# A minibinder against bacterial hypoxanthine phosphoribosyltransferase

The binder covered a mixed surface on this purine-salvage enzyme: a helix bearing greasy and charged side chains, flanked by loops.

Target sequence: MNKDIERILFSEEQLKSRVKEVGAEISRDYKDKNPLLVGILKGSVVFMADLMRAVDIPCQIAFLSARSYGLKASSSGKIDMDGDIEYALGAHAQGRHIILVEDILDTALTLYTVSGRIRELNPASVKICALLDKQVSRSIDLHADYKCFDVENEFVVGYGLDYAQDYRNLPYIGVLKREVYSAD

Starting binder, 64 residues: QPRNIEEDYTPEEFENLIKAFLETMKSRGEKPSKEEVEYLEKTIKSEEFQEILKKELEEFEKSQ

Backbone model:
Amino acid sequence: MNKDIERILFSEEQLKSRVKEVGAEISRDYKDKNPLLVGILKGSVVFMADLMRAVDIPCQIAFLSARSYGLKASSSGKIDMDGDIEYALGAHAQGRHIILVEDILDTALTLYTVSGRIRELNPASVKICALLDKQVSRSIDLHADYKCFDVENEFVVGYGLDYAQDYRNLPYIGVLKREVYSAD
Amino acid sequence: QPRNIEEDYTPEEFENLIKAFLETMKSRGEKPSKEEVEYLEKTIKSEEFQEILKKELEEFEKSQ
């Protein structure tokens, strides 16, 4: 166990087993629909890699940087938020069955905004798959359609989740020691 | 990501995210709840943007 981890919350084995279960659920629900799995970078990278291999029907993947959509809405003459989303999803968002894949659903400000903008492109459906559902942090009314685990009000890292870009490569999800992230 | 979301963005980026969020709500015919308004007001540091937020929220009241 990494020295900065207070305890392991979800082991590598638990993650592998649960992701397989959720992948099977998606496979049943999206039979013959060729869903597009859209990962929200960077935190979703590990979850997406495992989830797509657990989805045993034809599917496609794409990635969207959560940061880029707000940056491009303003004064610079750059591609607006809708243009960035169309670029990430290709020219064919219309009529697609889209699953947004997120590492942790906490306040939900970003994911609410992204999902709403994707809906304006007239997909066949938009649903949300979260590795972790942290309802205690939820400030925006948004719910996951698929989730792997519920989490309490704890600072978690690993399996793609970070603190200051560190710990993403841990094969488990652990609770970060308070002295690592607290300035007290 | 248990840290405050505004720490992931520059102040300008976070303000743009809030604007995009509110535009998304308007396009869906929705209005921010009391809890959502409190969250937005609490997270904004800039007095200039607090005035902008106030005007944006007033537009929801007029359009409803």

The binder's first helix lay across target L109, Y112 and R117, while its second reached S139 and I140. All structures here were predicted, and every statement about binding was inferred from them, never measured. Below, mutated residues belong to the binder and their contact partners to the target.

## D to N at position 8, F to M at 21, Y to L at 39

F21 rested on target L109, Y112 and I140, Y39 touched S139, and D8 had no steady partner. The variant was a predicted loss against the starting design, with no reliable docking. Removing two aromatic rings may have weakened the packing.

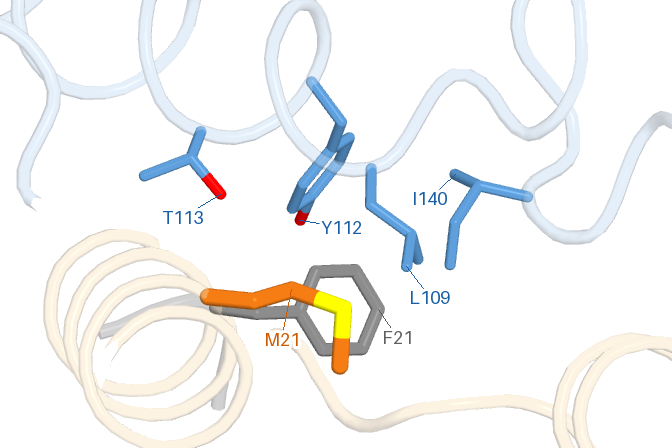
F to M at 21 near target L109, Y112 and I140, with the old side chain gray, the new orange and target residues blue. The close-ups each come from a single predicted structure, whose polar contacts are dashed; the text goes by what most predictions agree on, which may be fewer bonds.

## T to R at position 43

T43, on the second helix, made no lasting contact. The mutation was computed to be favorable and became the running best. R43 formed a salt bridge with target D106, despite positive K134 nearby; its long reach probably explains the benefit. The binder also shifted, bringing Q1 to F155, R178 and Y181.

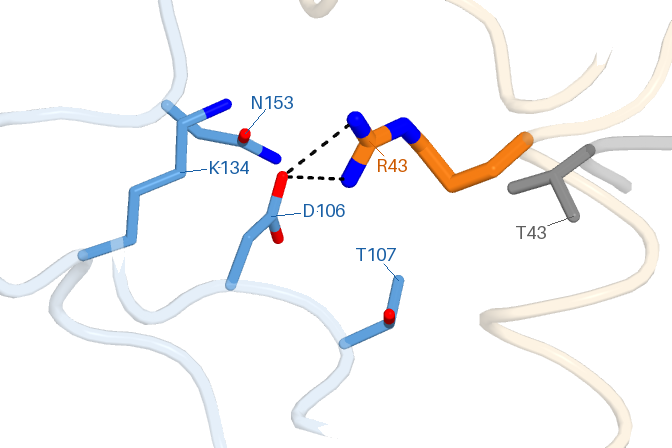
T to R at 43 near target D106 and K134, with the old binder overlaid on the new pose.

## F to V at position 21, E to P at 30, E to Q at 36

F21 lay against target L109 and Y112, while E30 hydrogen-bonded to Y112 and E36 to S139. The predicted effect was strongly negative, and the placement became uncertain. Valine may underfill the ring's space, and proline cannot replace glutamate's hydrogen bond.

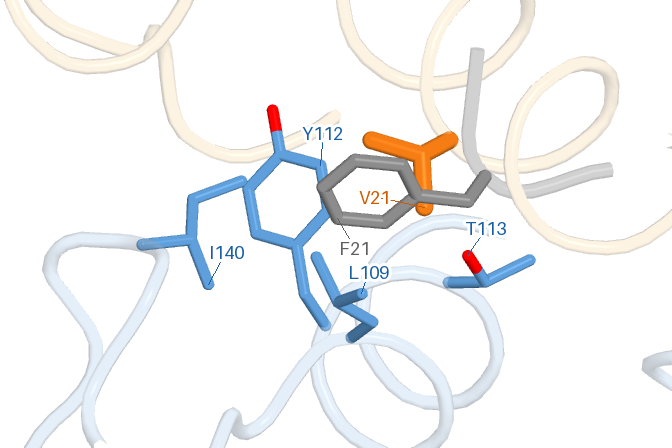
F to V at 21 beside target L109 and Y112.

## Y to F at position 9, I to L at 18, R to K at 28

Y9 hydrogen-bonded to target T110, I18 touched L109, and R28 sat near the like-charged R119. The prediction was essentially unchanged, so the running best stayed. F9 and L18 lacked steady contacts, and K28 only brushed Y112 and G116. The lost contacts were perhaps minor, or offset by relieved repulsion.

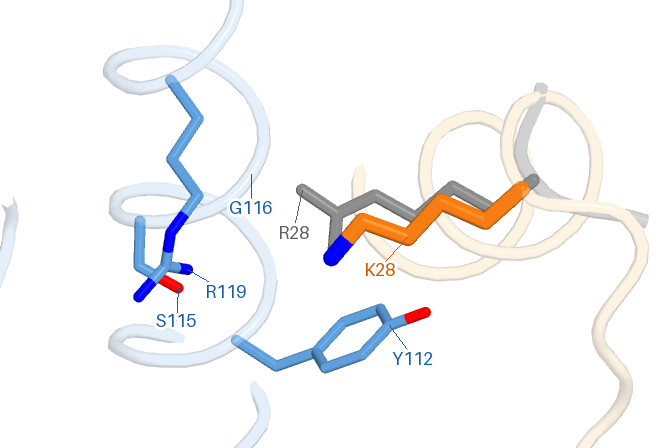
R to K at 28 near target Y112, G116 and R119.

## Q to G at position 1

Q1 hydrogen-bonded to target R178 and the F155 backbone, and leaned on Y181. The mutation was computed to be neutral and was not kept. G1 bonded to Y181 through its backbone, suggesting that this terminal side chain was dispensable.

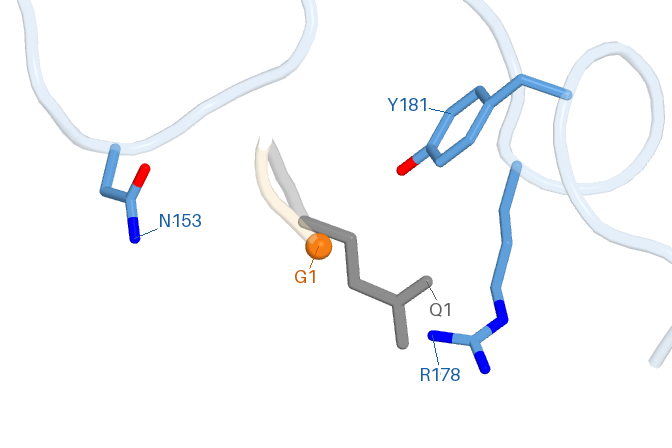
Q to G at 1 near target R178 and Y181.

## M to F at position 25

M25, on the first helix, packed against target Y112. A predicted loss followed. F25 still met Y112, but binder T24 and E30 lost their contacts with it. The rigid ring may have disturbed neighbors that flexible methionine accommodated.

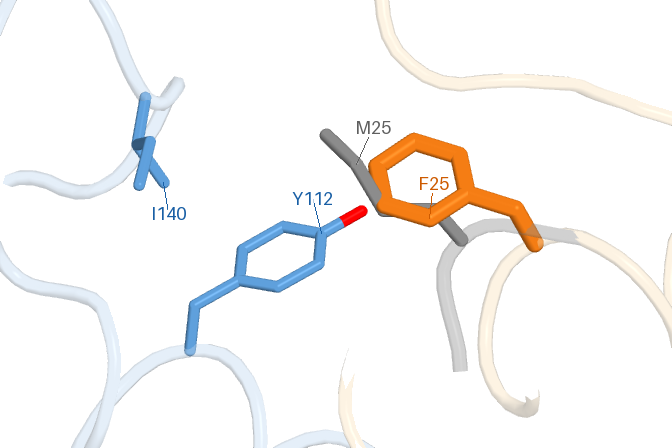
M to F at 25 beside target Y112.

## P to V at position 2, R to I at 3, E to V at 36, L to Y at 40

P2 touched target N153, R3 lay on F155 and salt-bridged D162, E36 bonded to S139, and L40 covered T107 and L109. The combination was computed to be unfavorable. The binder shifted: V2 met T107, I3 met F155, Y163 and Y181, and V36 met I140, while Y40 kept leucine's partners. The added greasy contacts apparently could not replace the polar ones.

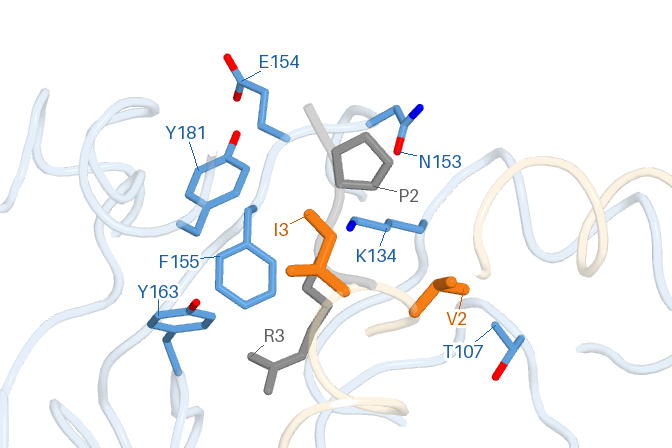
P to V at 2 and R to I at 3 near target T107, F155, Y163 and Y181.

## L to N at position 17, K to R at 19, F to Q at 21

L17 and F21 together covered target Y69, L109 and Y112; K19 had no regular partner. The result was a large predicted loss, without a dependable binding position. Amides probably suit this patch poorly, since burying them costs hydrogen bonds to water.

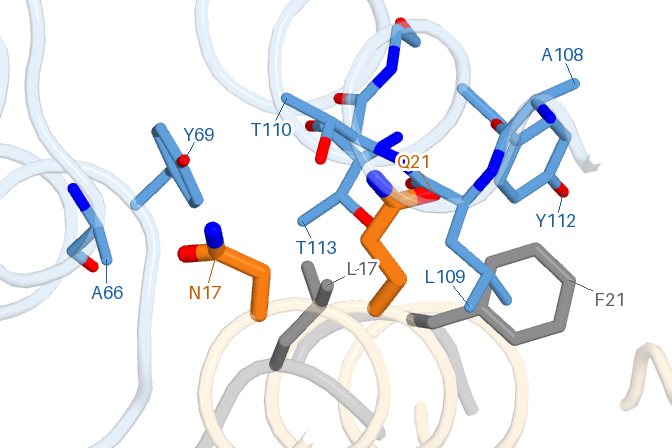
L to N at 17 and F to Q at 21 near target Y69, L109 and Y112, overlaid on the earlier pose.

## R to Y at position 3, L to D at 17, F to N at 21, R to M at 43

R3 and R43 paired with target D162 and D106, and L17 and F21 shared L109. This variant was computed to be highly unfavorable and found no convincing pose. It removed both salt bridges and made greasy positions polar, and either could explain the outcome.

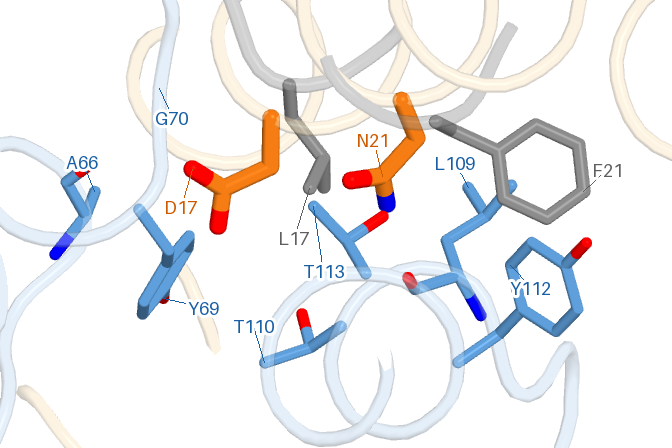
L to D at 17 and F to N at 21 near target L109 and Y112, overlaid on the earlier pose.

## P to Q at position 2, A to Y at 20, M to W at 25, R to V at 28

P2 met target N153, A20 grazed the Y69–L71 stretch, M25 touched Y112, and R28 neighbored R119. The predicted effect was sharply negative, with docking unresolved. Large rings at 20 and 25 may have crowded the interface.

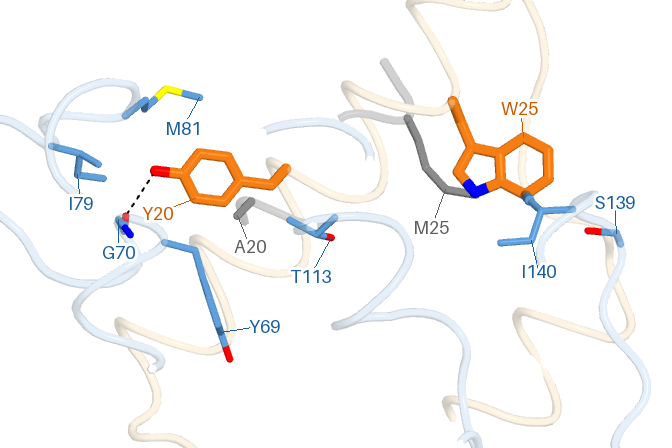
A to Y at 20 and M to W at 25 near target Y69, G70, T113 and I140.

## Q to G at position 1, E to D at 23, T to V at 24

Q1 contacted target F155, R178 and Y181, E23 scarcely reached R117, and T24 touched Y112 and hydrogen-bonded to R117. A predicted gain made this the running best. D23 salt-bridged R117, and V24 nestled against Y112, T113, G116 and R117. Since G1 alone had been neutral, the benefit probably came from added charge pairing, broader packing or both.

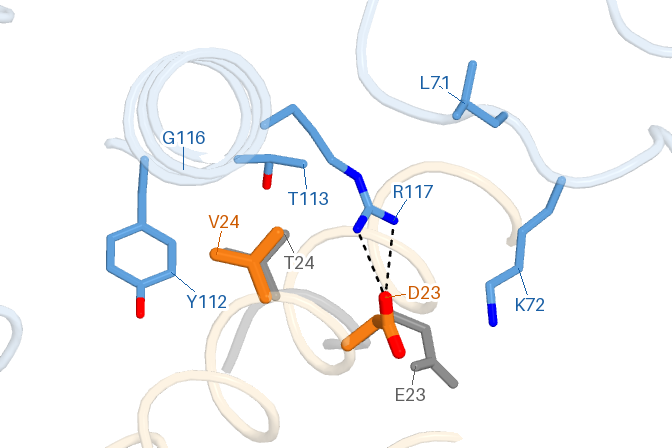
E to D at 23 and T to V at 24 near target Y112, G116 and R117.

## P to N at position 32

P32, in the loop between the helices, only skimmed target S139. The mutation brought a large predicted loss and left no trustworthy pose. Contacts do not explain this; proline's rigidity may have helped position the helices.

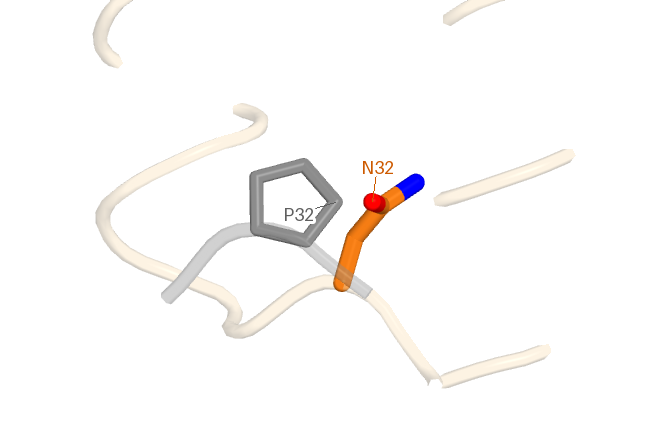
P to N at 32, with no target residue close enough to draw.

## L to V at position 17

L17 lay on target Y69 and L109. Here the predicted effect was negative. V17 kept L109 but exchanged Y69 for G70. Valine, shorter and less helix-friendly, probably filled the site less well.

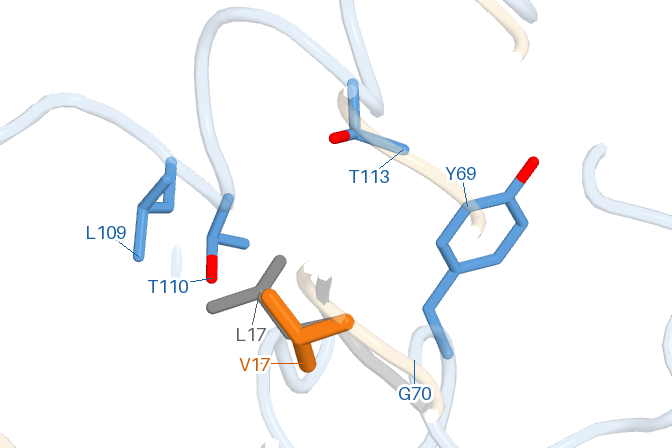
L to V at 17 near target Y69, G70 and L109.

## E to D at position 7, F to Y at 21, E to K at 35

F21 sat on target L109 and Y112, E7 brushed F155 and Y163, and E35 grazed S137. The set was computed to be unfavorable. Y21 kept its partners and added I140, D7 lost touch, and K35 skimmed R138. The binder shifted, possibly to accommodate the hydroxyl, and lost hydrogen bonds to Y181 and D162.

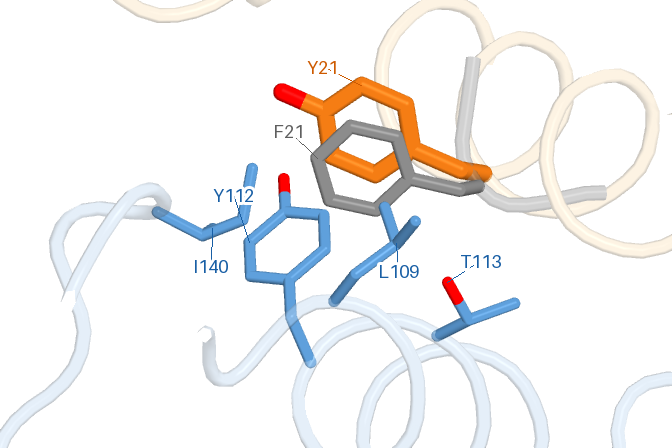
F to Y at 21 near target L109, Y112 and I140.

## A to S at position 20, S to K at 27, R to K at 28, Y to I at 39

A20 lightly touched target Y69, T113 and R117, S27 had no steady partner, and R28 neighbored R119. Y39 bonded to D106 and rested on T107 and V136. The predicted effect was positive, giving a new running best. In a shifted pose, S20 hydrogen-bonded to R117 and the Y69 backbone, K27 salt-bridged E120, K28 grazed Y112, and I39 met S139. The new polar pairings plausibly helped, though none was tested alone.

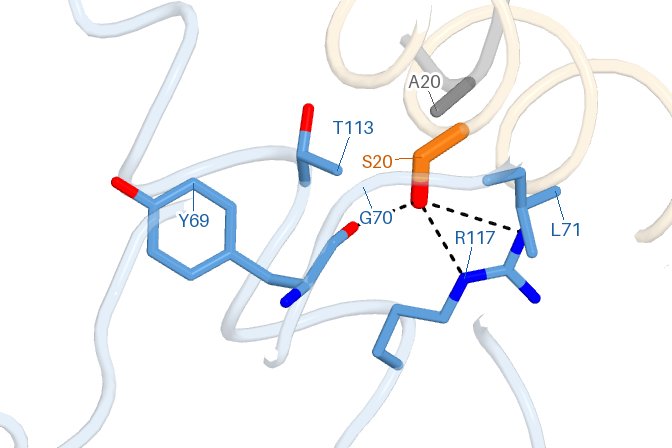
A to S at 20 near target Y69, G70, L71 and R117.

## P to I at position 2, E to K at 30, E to T at 36

P2 touched target N153, E30 bonded to Y112, and E36 barely reached S139 and I140. The predicted effect was neutral, and the variant was set aside. I2 made only glancing contacts and K30 no steady ones, but T36 bonded to S139 and packed against I140, perhaps compensating.

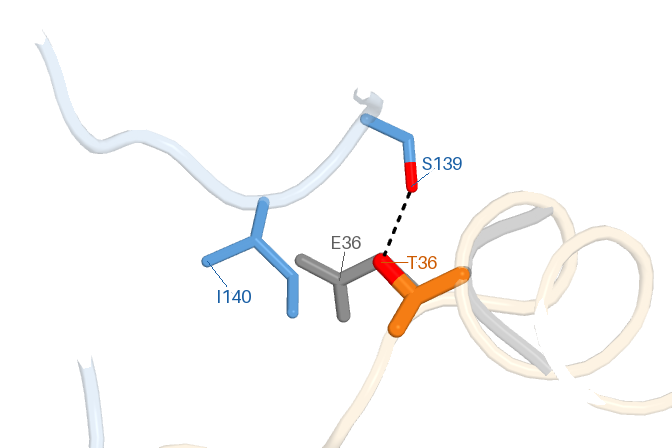
E to T at 36 beside target S139 and I140.

## R to F at position 3, E to Y at 7, K to M at 19

R3 held target F155 and D162, E7 touched Y163, and K19 touched L71. These mutations produced a large predicted loss. The binder moved: Y7 lay on F155 and Y163, F3 merely grazed S137, and M19 lost contact. Losing the D162 salt bridge may have unmoored the N-terminal loop.

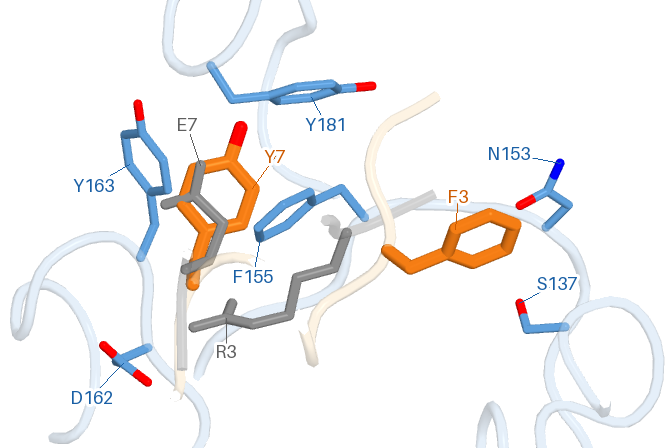
R to F at 3 and E to Y at 7 near target F155, D162 and Y163.

## E to D at position 7, N to E at 16, D to S at 23, E to K at 35

E7 touched target Y163, and N16 lay along G70–K72, bonding backbone to backbone with L71. D23 now touched L71 near the like-charged E120, and E35 had no partner. The variant was computed to be unfavorable. D7 and E16 kept only faint contacts, and S23 and K35 had no steady ones. A looser hold on the L71 loop is a plausible cause.

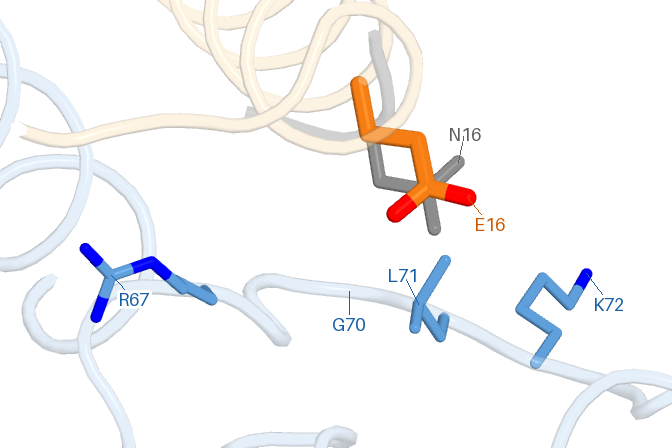
N to E at 16 near target G70, L71 and K72.

## What this target wants from a binder

The best design carried G1, S20, D23, V24, K27, K28, I39 and R43. It had a confidently modelled interface and a large predicted gain over the start.

Best design: GPRNIEEDYTPEEFENLIKSFLDVMKKKGEKPSKEEVEILEKRIKSEEFQEILKKELEEFEKSQ

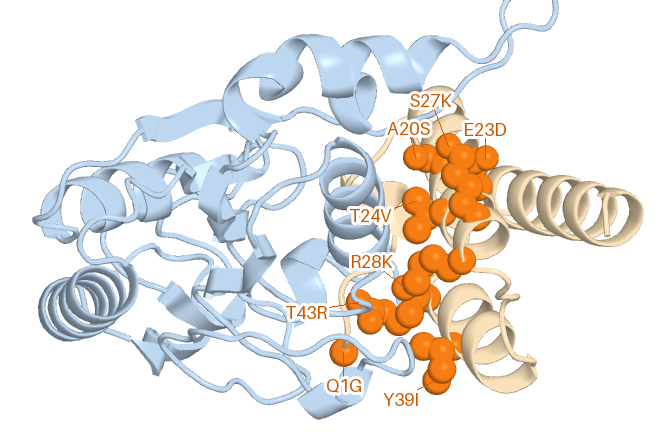
The final complex, with the target pale blue, the binder pale orange and changed side chains as orange spheres.

The predictions favor a hydrophobic center: binder L17, F21, V24 and M25 against target Y69, L109 and Y112, with L40 on T107 and L109. Around it, they favor positive side chains at binder positions 3, 27 and 43, facing target D162, E120 and D106. A small hydrogen-bonding residue suits position 20, with N16 along the target's L71 loop.

They argue against shrinking binder L17 or F21 or making them polar, putting bulky rings at 20 or 25, trading R3 for a greasy residue, and replacing P32 with asparagine. Only positions 1, 17, 25, 32 and 43 were mutated alone, so the other preferences are more tentative.